Mutations in a nanobody designed against a glyoxalase-like protein

The target is a Glyoxalase/Bleomycin resistance-like N-terminal domain-containing protein from Pseudomonadota.

Target sequence: MTRMIFVNMPVTDLGASMAFYQALGFENNPTFTDETAACMVWSETISVMLLTHDKWRTFTSRPIPPATPVR

Starting nanobody, numbered sequentially along the chain: QVQLQESGGGLVQAGGSLRLSCAASGRTDSIIAMGWFRQAPGKEREFVAAILWPNGSTYDADSVKGRFAISRDNAKNTVYLQMNSLKPEDTAVYYCAALVRMSAKAGPEQFDYWGQGTQVTVSS

Computed backbone of the complex, before any changes:
């Protein structure tokens, strides 16, 4: 089974954060990207979801650490 | 392997509603997103809607925004497409798709598994 790292991260400026991750070598997945969230892909098994603060607030009543699939 | 089975297609009058279902079986623990595409005769398969497993976010094509809604039943590994305010141009074969590996691709090439499709026909 392939291990997956999928990290949700709140950001202040979605466009600036997208540009930062693109400069590091991440690529945007346009299907899972809109005005509130951007999916930034490093590999088939490593992705970061950049989220506006409003979008982040919809997911949980308390902070959750980034999830990592178990090997 | 993941197997996908669509249901709920049919004939409906313009302005009407229809709900499609897609049940996933097999290695469903590897699914990271599920969605719907559609293909009208003579046209390319186009994205309709998707739901992402890690955060539950939904994504819709502009052509269906406000009219279609994708949702998920976590207990049954099933996704639904609620289609309201249907138009004749929504007539197509609707395909369920599942993604088990993330990529930067767009369109149907990014999805790994597909159902056989269900026909939706919207009459005037």
């Amino acid at each position: 089974m392939t291990r997956m790292i999928f990290v949700n991260m709140p950001v202040t400026d979605l466009g600036a954060s997208m540009a930062f991750y693109q400069a590091l070598g991440f690529e945007n997945n346009p299907t899972f990207t809109d005005e509130t969230a951007a999916c930034m892909v490093w590999s088939e098994t490593i992705s970061v979801m950049l989220l506006t603060h409003d979008k982040w607030r919809t997911f949980t009543s308390r902070p959750i650490p980034p999830a990592t699939p178990v090997r | 392997q993941v197997q996908l089975q669509e249901s709920g297609g049919g004939l409906v009058q313009a302005g009407g509603s229809l709900r499609l279902s897609c049940a996933a079986s097999g290695r469903t623990d590897s699914i990271i997103a599920m969605g719907w595409f559609r293909q009208a005769p003579g046209k390319e398969r186009e994205f309709v809607a998707a739901i992402l497993w890690p955060n539950g976010s939904t994504y819709d094509a502009d052509s269906v925004k406000g009219r279609f809604a994708i949702s998920r039943d976590n207990a049954k590994n099933t996704v639904y497409l609620q289609m309201n305010s249907l138009k004749p141009e929504d007539t197509a074969v609707y395909y369920c798709a599942a993604l088990v590996r993330m990529s930067a691709k767009a369109g149907p090439e990014q999805f790994d598994y597909w159902g056989q499709g269900t026909q939706v026909t919207v009459s005037s």

All structures and binding effects here are predicted rather than measured, and they may be mistaken.

The first mutant changes N to E at binder position 55, in CDR2, where the asparagine hydrogen-bonds to target N8 and rests against target F59. Compared with the starting design, its predicted binding is judged better. The glutamate gives up the hydrogen bond but lies against target M49, L51 and F59, while binder L52 gains contact with M49. The broader packing may outweigh the lost bond. This mutant becomes the template, the best design so far, on which further mutations are made.

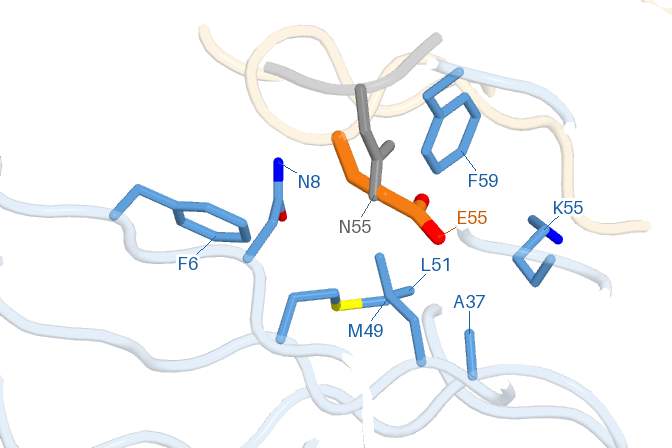
N to E at position 55 near target N8, M49, L51 and F59, with the old side chain gray, the new one orange and target residues blue. Here and below, any dashes link polar atoms that lie close in one sampled model; the description keeps to bonds found in a majority of the models.

Next is S to D at position 103, in CDR3, where the serine makes a backbone hydrogen bond with target N29. Predicted affinity decreases sharply, and the template stays. No reliable bound structure emerges, so contacts cannot explain the loss, though repulsion from nearby target E44 is one possibility.

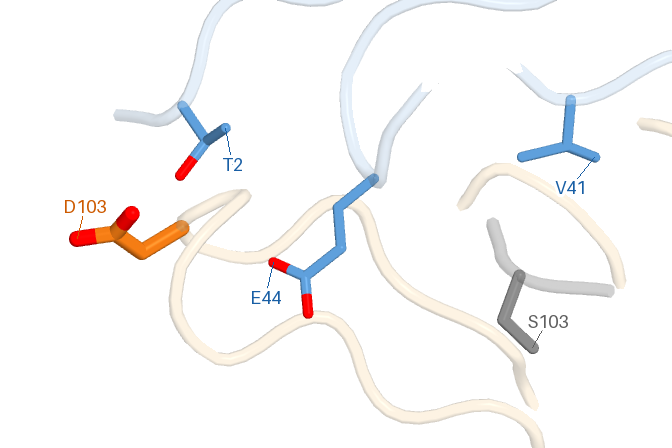
S to D at position 103, overlaid on the template's pose, with target T2, V41 and E44.

Y to H at position 59 replaces a CDR2 ring that lies along target F32, T33 and D34. Think of it as a large downgrade to modelled binding. Of those neighbors, histidine keeps only F32, and a new contact between binder E55 and target N8 does not compensate. The more polar ring may suit this loop poorly.

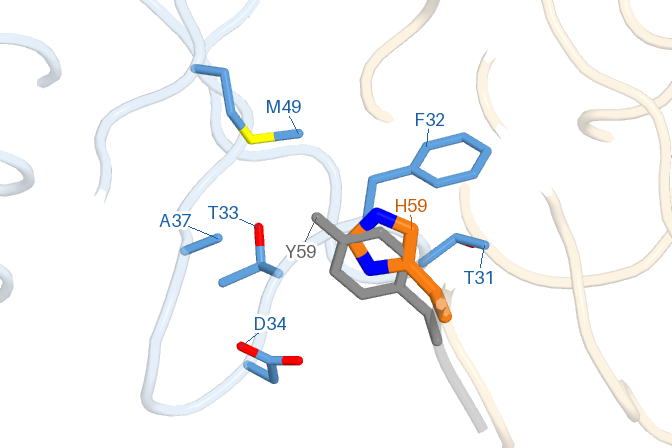
Y to H at position 59, beside target T31, F32, T33 and D34.

One mutant combines L to I at position 52, S to T at 57 and M to F at 102. Binder L52 touches target F6, F32 and M49, binder S57 grazes target K55 and F59, and binder M102 sits against target F32, C39 and V41. The predicted verdict is strongly unfavorable. The mutant cannot be placed on the target with confidence, and no single mutation can be blamed.

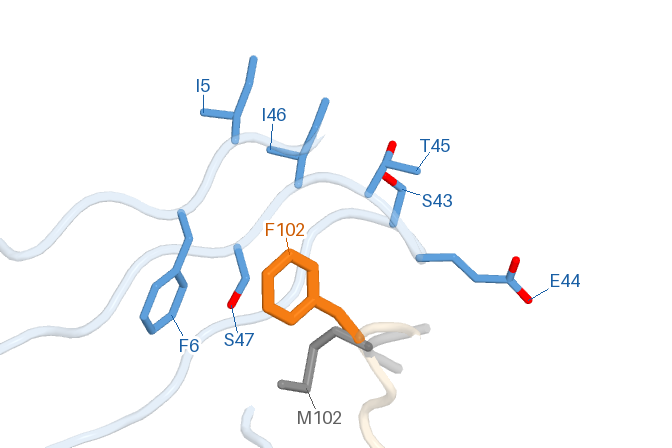
M to F at position 102, with target I5, F6 and S43 through S47.

A to E at position 104 alters a CDR3 residue that touches target E27. The computed annotation is strongly affinity-reducing. There is no dependable pose to inspect, but placing one carboxylate beside another plausibly causes repulsion.

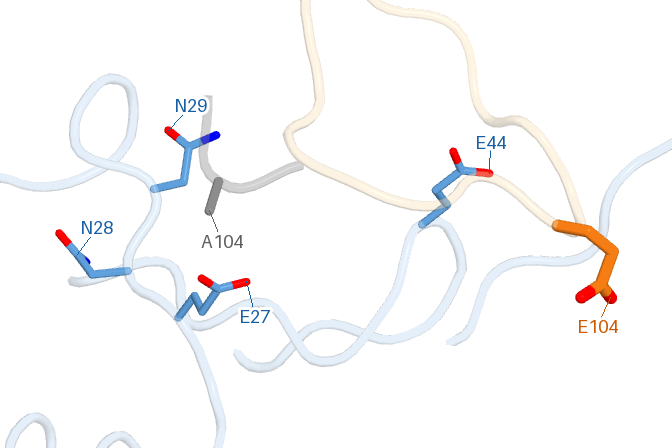
A to E at position 104, overlaid on the template's pose, with target E27, N28, N29 and E44.

P to V at position 54, E to I at 55 and Y to F at 59 come together. The proline touches target F6 and has a backbone hydrogen bond with N8, the glutamate meets target M49, L51 and F59, and the tyrosine covers target F32 through D34. Against the template, predicted binding is judged worse. Valine makes no lasting contact, isoleucine touches target N8 and F59, and phenylalanine adds target A37 to the tyrosine's contacts. Losing the proline's interactions may matter, although its effect is not isolated.

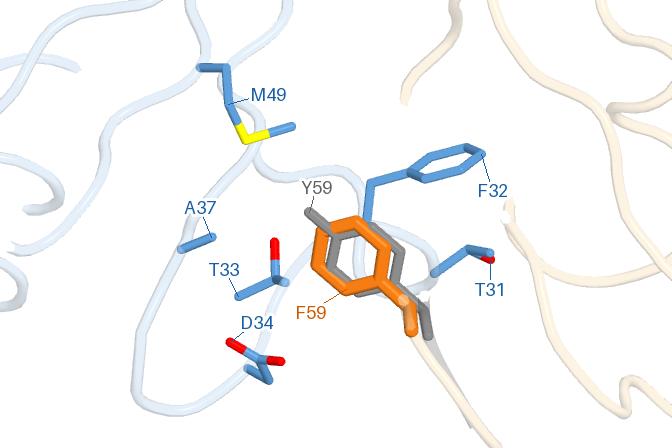
Y to F at position 59, near target F32, T33, D34 and A37.

The next mutant carries E to N at position 55, S to F at 57 and Q to E at 110. In the template, the glutamate lies on target M49, L51 and F59, the serine hardly reaches target K55 and F59, and the glutamine hydrogen-bonds to target N29 and T31. Predicted affinity increases, and this becomes the template. The restored asparagine again bonds to target N8, the phenylalanine meets target L51, K55 and F59, and binder E110 keeps the glutamine's bonds while also packing against T31. Filling space that serine left open may offset the contacts lost between binder L52 and target M49 and between binder Y59 and target D34, but the gain belongs to the whole set.

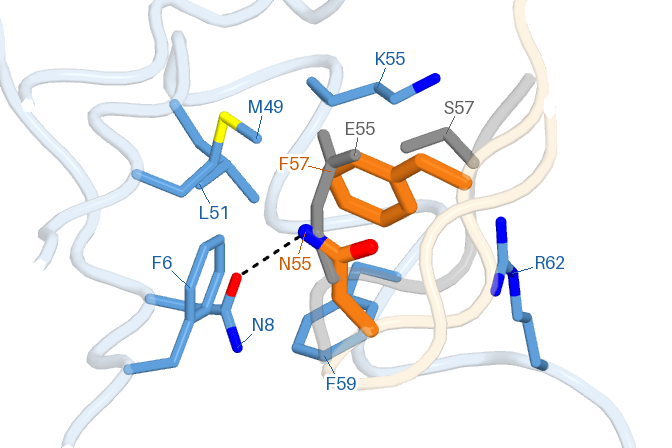
E to N at position 55 and S to F at 57, with target N8, M49, L51, K55 and F59.

Y to T at position 59 removes a ring that now touches only target F32. It amounts to an upgrade in predicted binding and is carried into the template. Threonine contacts target T31 and F32 and hydrogen-bonds to the T31 backbone. Binder F57 gains target F32 and D34 while leaving L51, and target F32 exchanges binder L99 and M102 for A50. A short side chain may both supply a well-placed hydroxyl and make room for F57, which was absent when histidine was tried.

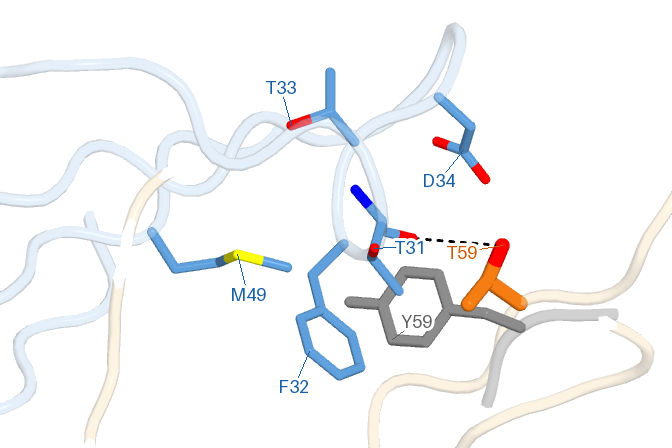
Y to T at position 59, beside target T31, F32, T33 and D34.

A to S at position 104 adds a hydroxyl to the side chain resting on target E27. The computed verdict is neutral, so the template is unchanged. Serine hydrogen-bonds to E27, while binder T59 loses its bond to the target backbone, and the two effects may cancel.

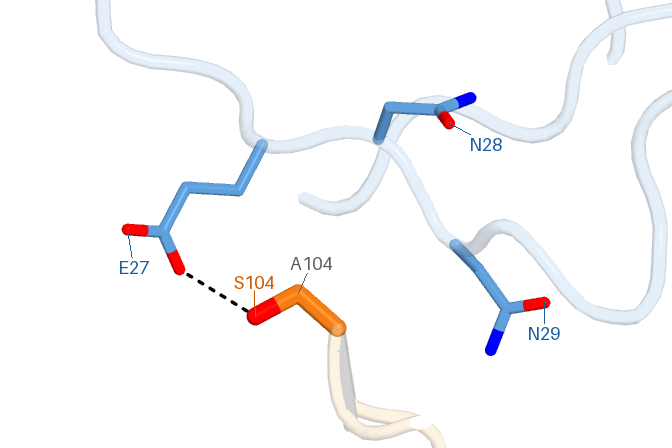
A to S at position 104, with target E27, N28 and N29.

M to N at position 102 replaces a side chain now nestled against target M4, C39 and V41. The prediction marks it as strongly affinity-reducing. Asparagine hydrogen-bonds to target N29 and S47 and pairs its backbone with that of E44, but keeps only V41 of the earlier packing partners. Binder E110 also loses its packing on target T31. Polar bonds apparently cannot replace hydrophobic contact here.

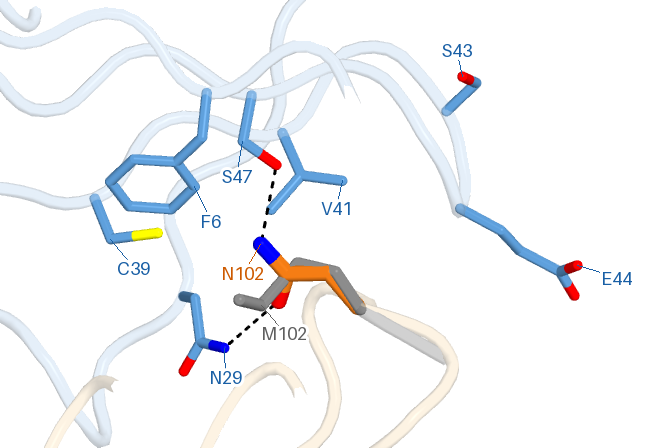
M to N at position 102, among target N29, C39, V41, E44 and S47.

F to S at position 57 takes out a ring that spans target F32, D34, A37, M49 and K55. Set against the template, modelled binding is judged far worse. Serine only brushes target M49 and F59. This single reversion supports the idea that the ring's packing matters in this template.

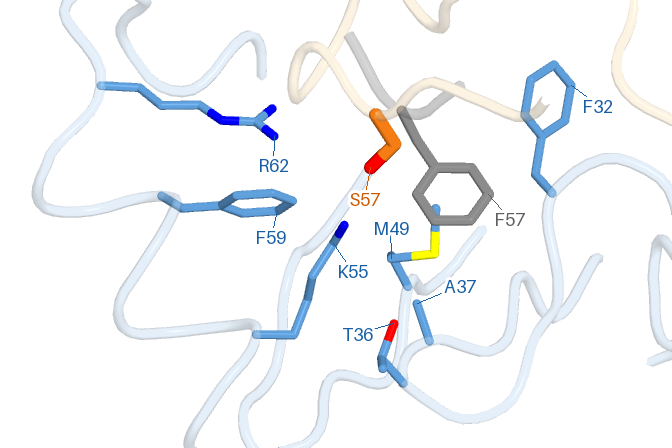
F to S at position 57, near target F32, A37, M49, K55 and F59.

R to K at position 27 changes a CDR1 residue with no persistent target contact. Expected affinity is maintained, and the template keeps arginine. Lysine also stays clear of the target, which probably explains the indifference.

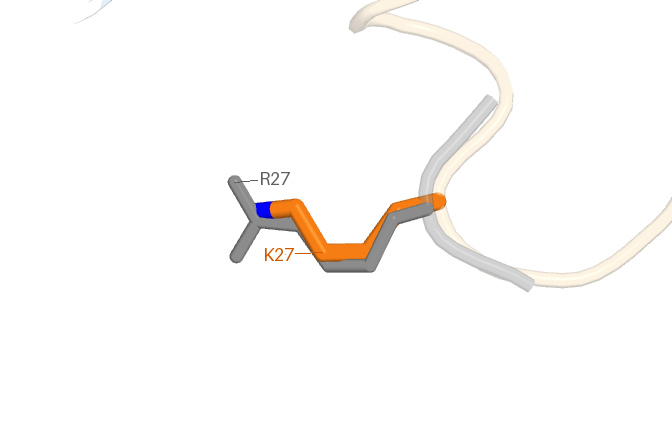
R to K at position 27, with no target residue near enough to draw.

L to W at position 52, F to L at 57 and R to S at 101 are tested jointly. The leucine touches target F6, F32 and M49, the phenylalanine covers target F32, D34, A37, M49 and K55, and the arginine forms a salt bridge with target E44. Read the set as a large downgrade to predicted binding. Tryptophan keeps the same partners, binder L57 loses target F32 and D34 but gains F59, and serine touches E44 without the salt bridge. Binder M102 also leaves target M4 and C39. Any of these losses could contribute.

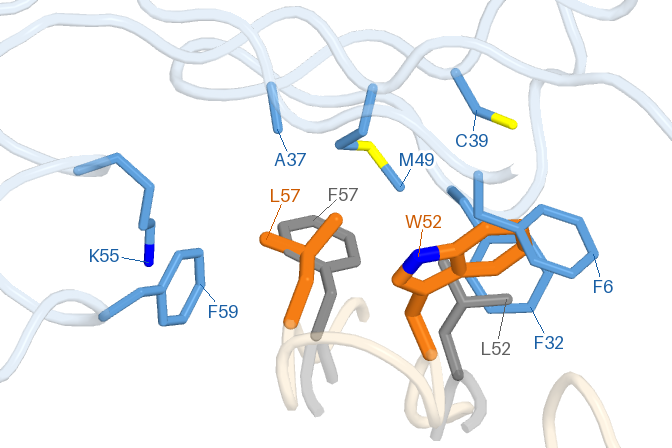
F to L at position 57 and L to W at 52, with target F6, F32, A37, M49 and K55.

M to F at position 102 is now tried alone, at the contact with target M4, C39 and V41. The predicted verdict is neutral, and methionine stays. The ring reaches target M4, F6, V41 and E44 through S47, with a backbone hydrogen bond to E44. The site seems to accept either large hydrophobic residue, without rewarding the wider contact. This hints that the earlier combined loss involved the mutations at 52 or 57, although that template was different.

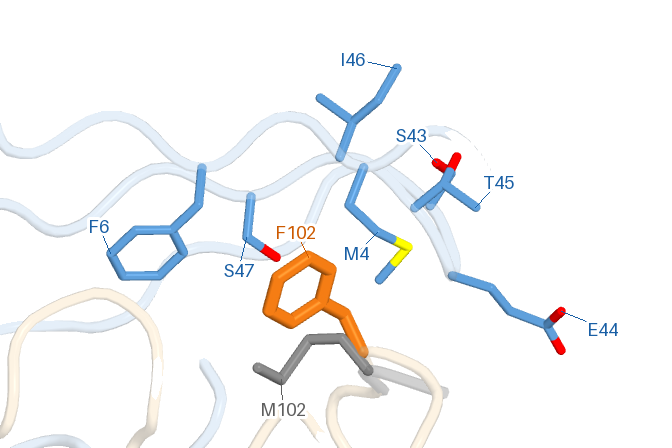
M to F at position 102, with target M4, F6 and S43 through S47.

N to W at position 55 replaces the residue that bonds to target N8 and lies against N8 and F59. Its computed annotation is strongly affinity-reducing. Tryptophan keeps those interactions and adds target M49, so its own contacts do not explain the drop. Elsewhere, binder T59 loses packing on target T31 and binder M102 shifts off target M4, suggesting that the bulky ring disturbs the overall fit.

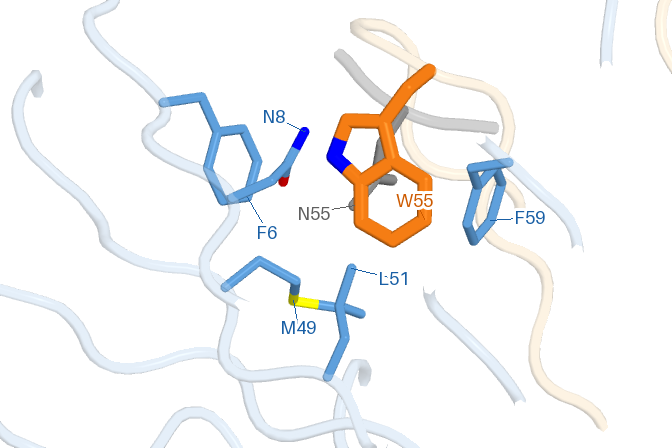
N to W at position 55, near target F6, N8, M49, L51 and F59.

I to M at position 51 changes a CDR2 residue that only skims target F32. Predicted binding is judged equivalent, and the template stands. Methionine is just as peripheral, and a new contact between binder N55 and target F6 appears to add little.

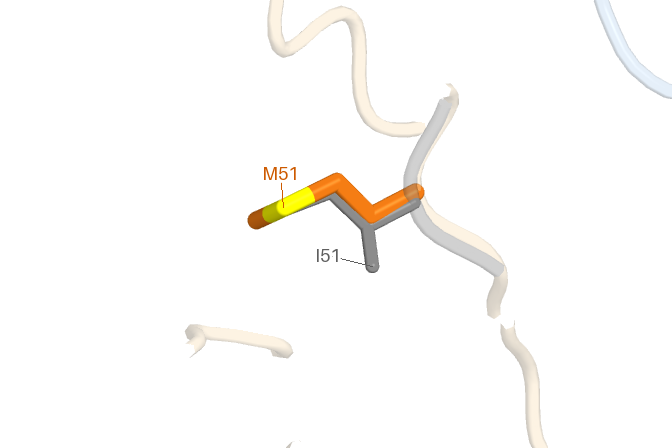
I to M at position 51, with no target residue near enough to draw.

A to T at position 104 returns to the contact with target E27. Modelled affinity holds steady, and alanine is kept. Threonine touches target E27, N28 and V41. Together with the serine and glutamate results, this suggests that small, uncharged residues are about equally acceptable here.

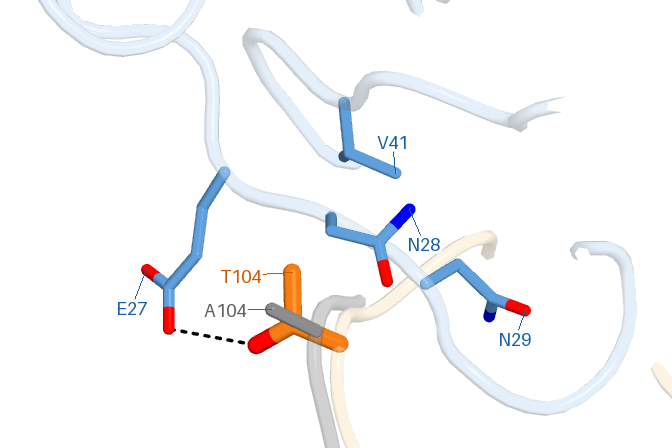
A to T at position 104, with target E27, N28, N29 and V41.

A to V at position 33 enlarges a CDR1 side chain lying against target F32. Consider it a large downgrade to computed binding. Valine still touches F32, but binder E110 loses its hydrogen bonds to target N29 and T31, and binder M102 loses target M4. The extra bulk probably pushes the target loop out of position.

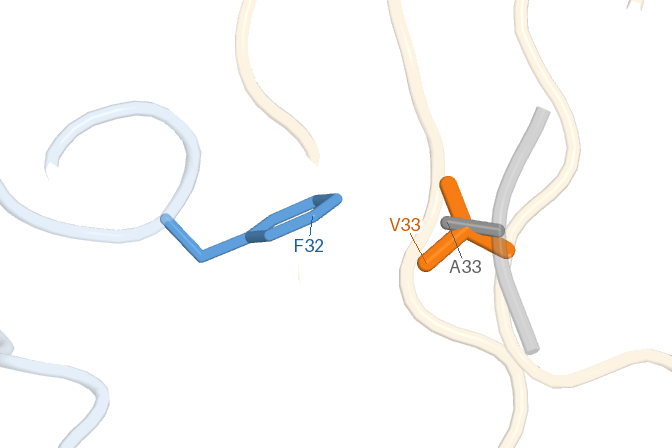
A to V at position 33, beside target F32.

The best design overall is the template carrying S to F at position 57, Y to T at 59 and Q to E at 110, with position 55 back to asparagine. It is predicted to bind far better than the start, with moderate confidence in the modelled interface.

Final sequence: QVQLQESGGGLVQAGGSLRLSCAASGRTDSIIAMGWFRQAPGKEREFVAAILWPNGFTTDADSVKGRFAISRDNAKNTVYLQMNSLKPEDTAVYYCAALVRMSAKAGPEEFDYWGQGTQVTVSS

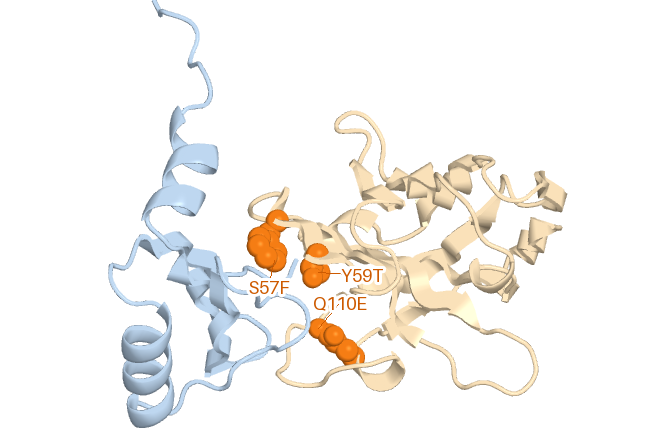
The final complex, with the target pale blue, the binder pale orange and the side chains that differ from the start as orange spheres.

The predictions favor a binder that surrounds target F32 with closely fitted side chains: a small alanine at 33, an aromatic ring at 57 and threonine at 59, supported by binder A50 and L52. Binder T59, S103 and E110 add hydrogen bonds to the same target loop at N29 and T31. Position 102 favors a large hydrophobic residue, methionine or phenylalanine, against target M4 and V41. The best design also keeps binder P54 on target F6, N55 bonded to target N8 and R101 paired with target E44, although 54 and 101 were changed only in combinations and glutamate improved on asparagine at 55 in the starting design. Position 104 accepts small, uncharged residues, and the conservative changes at 27 and 51 make little difference. The predictions disfavor aspartate at 103, glutamate at 104, valine at 33, tryptophan at 55, histidine at 59, and trading the hydrophobic side chains at 57 or 102 for small polar ones.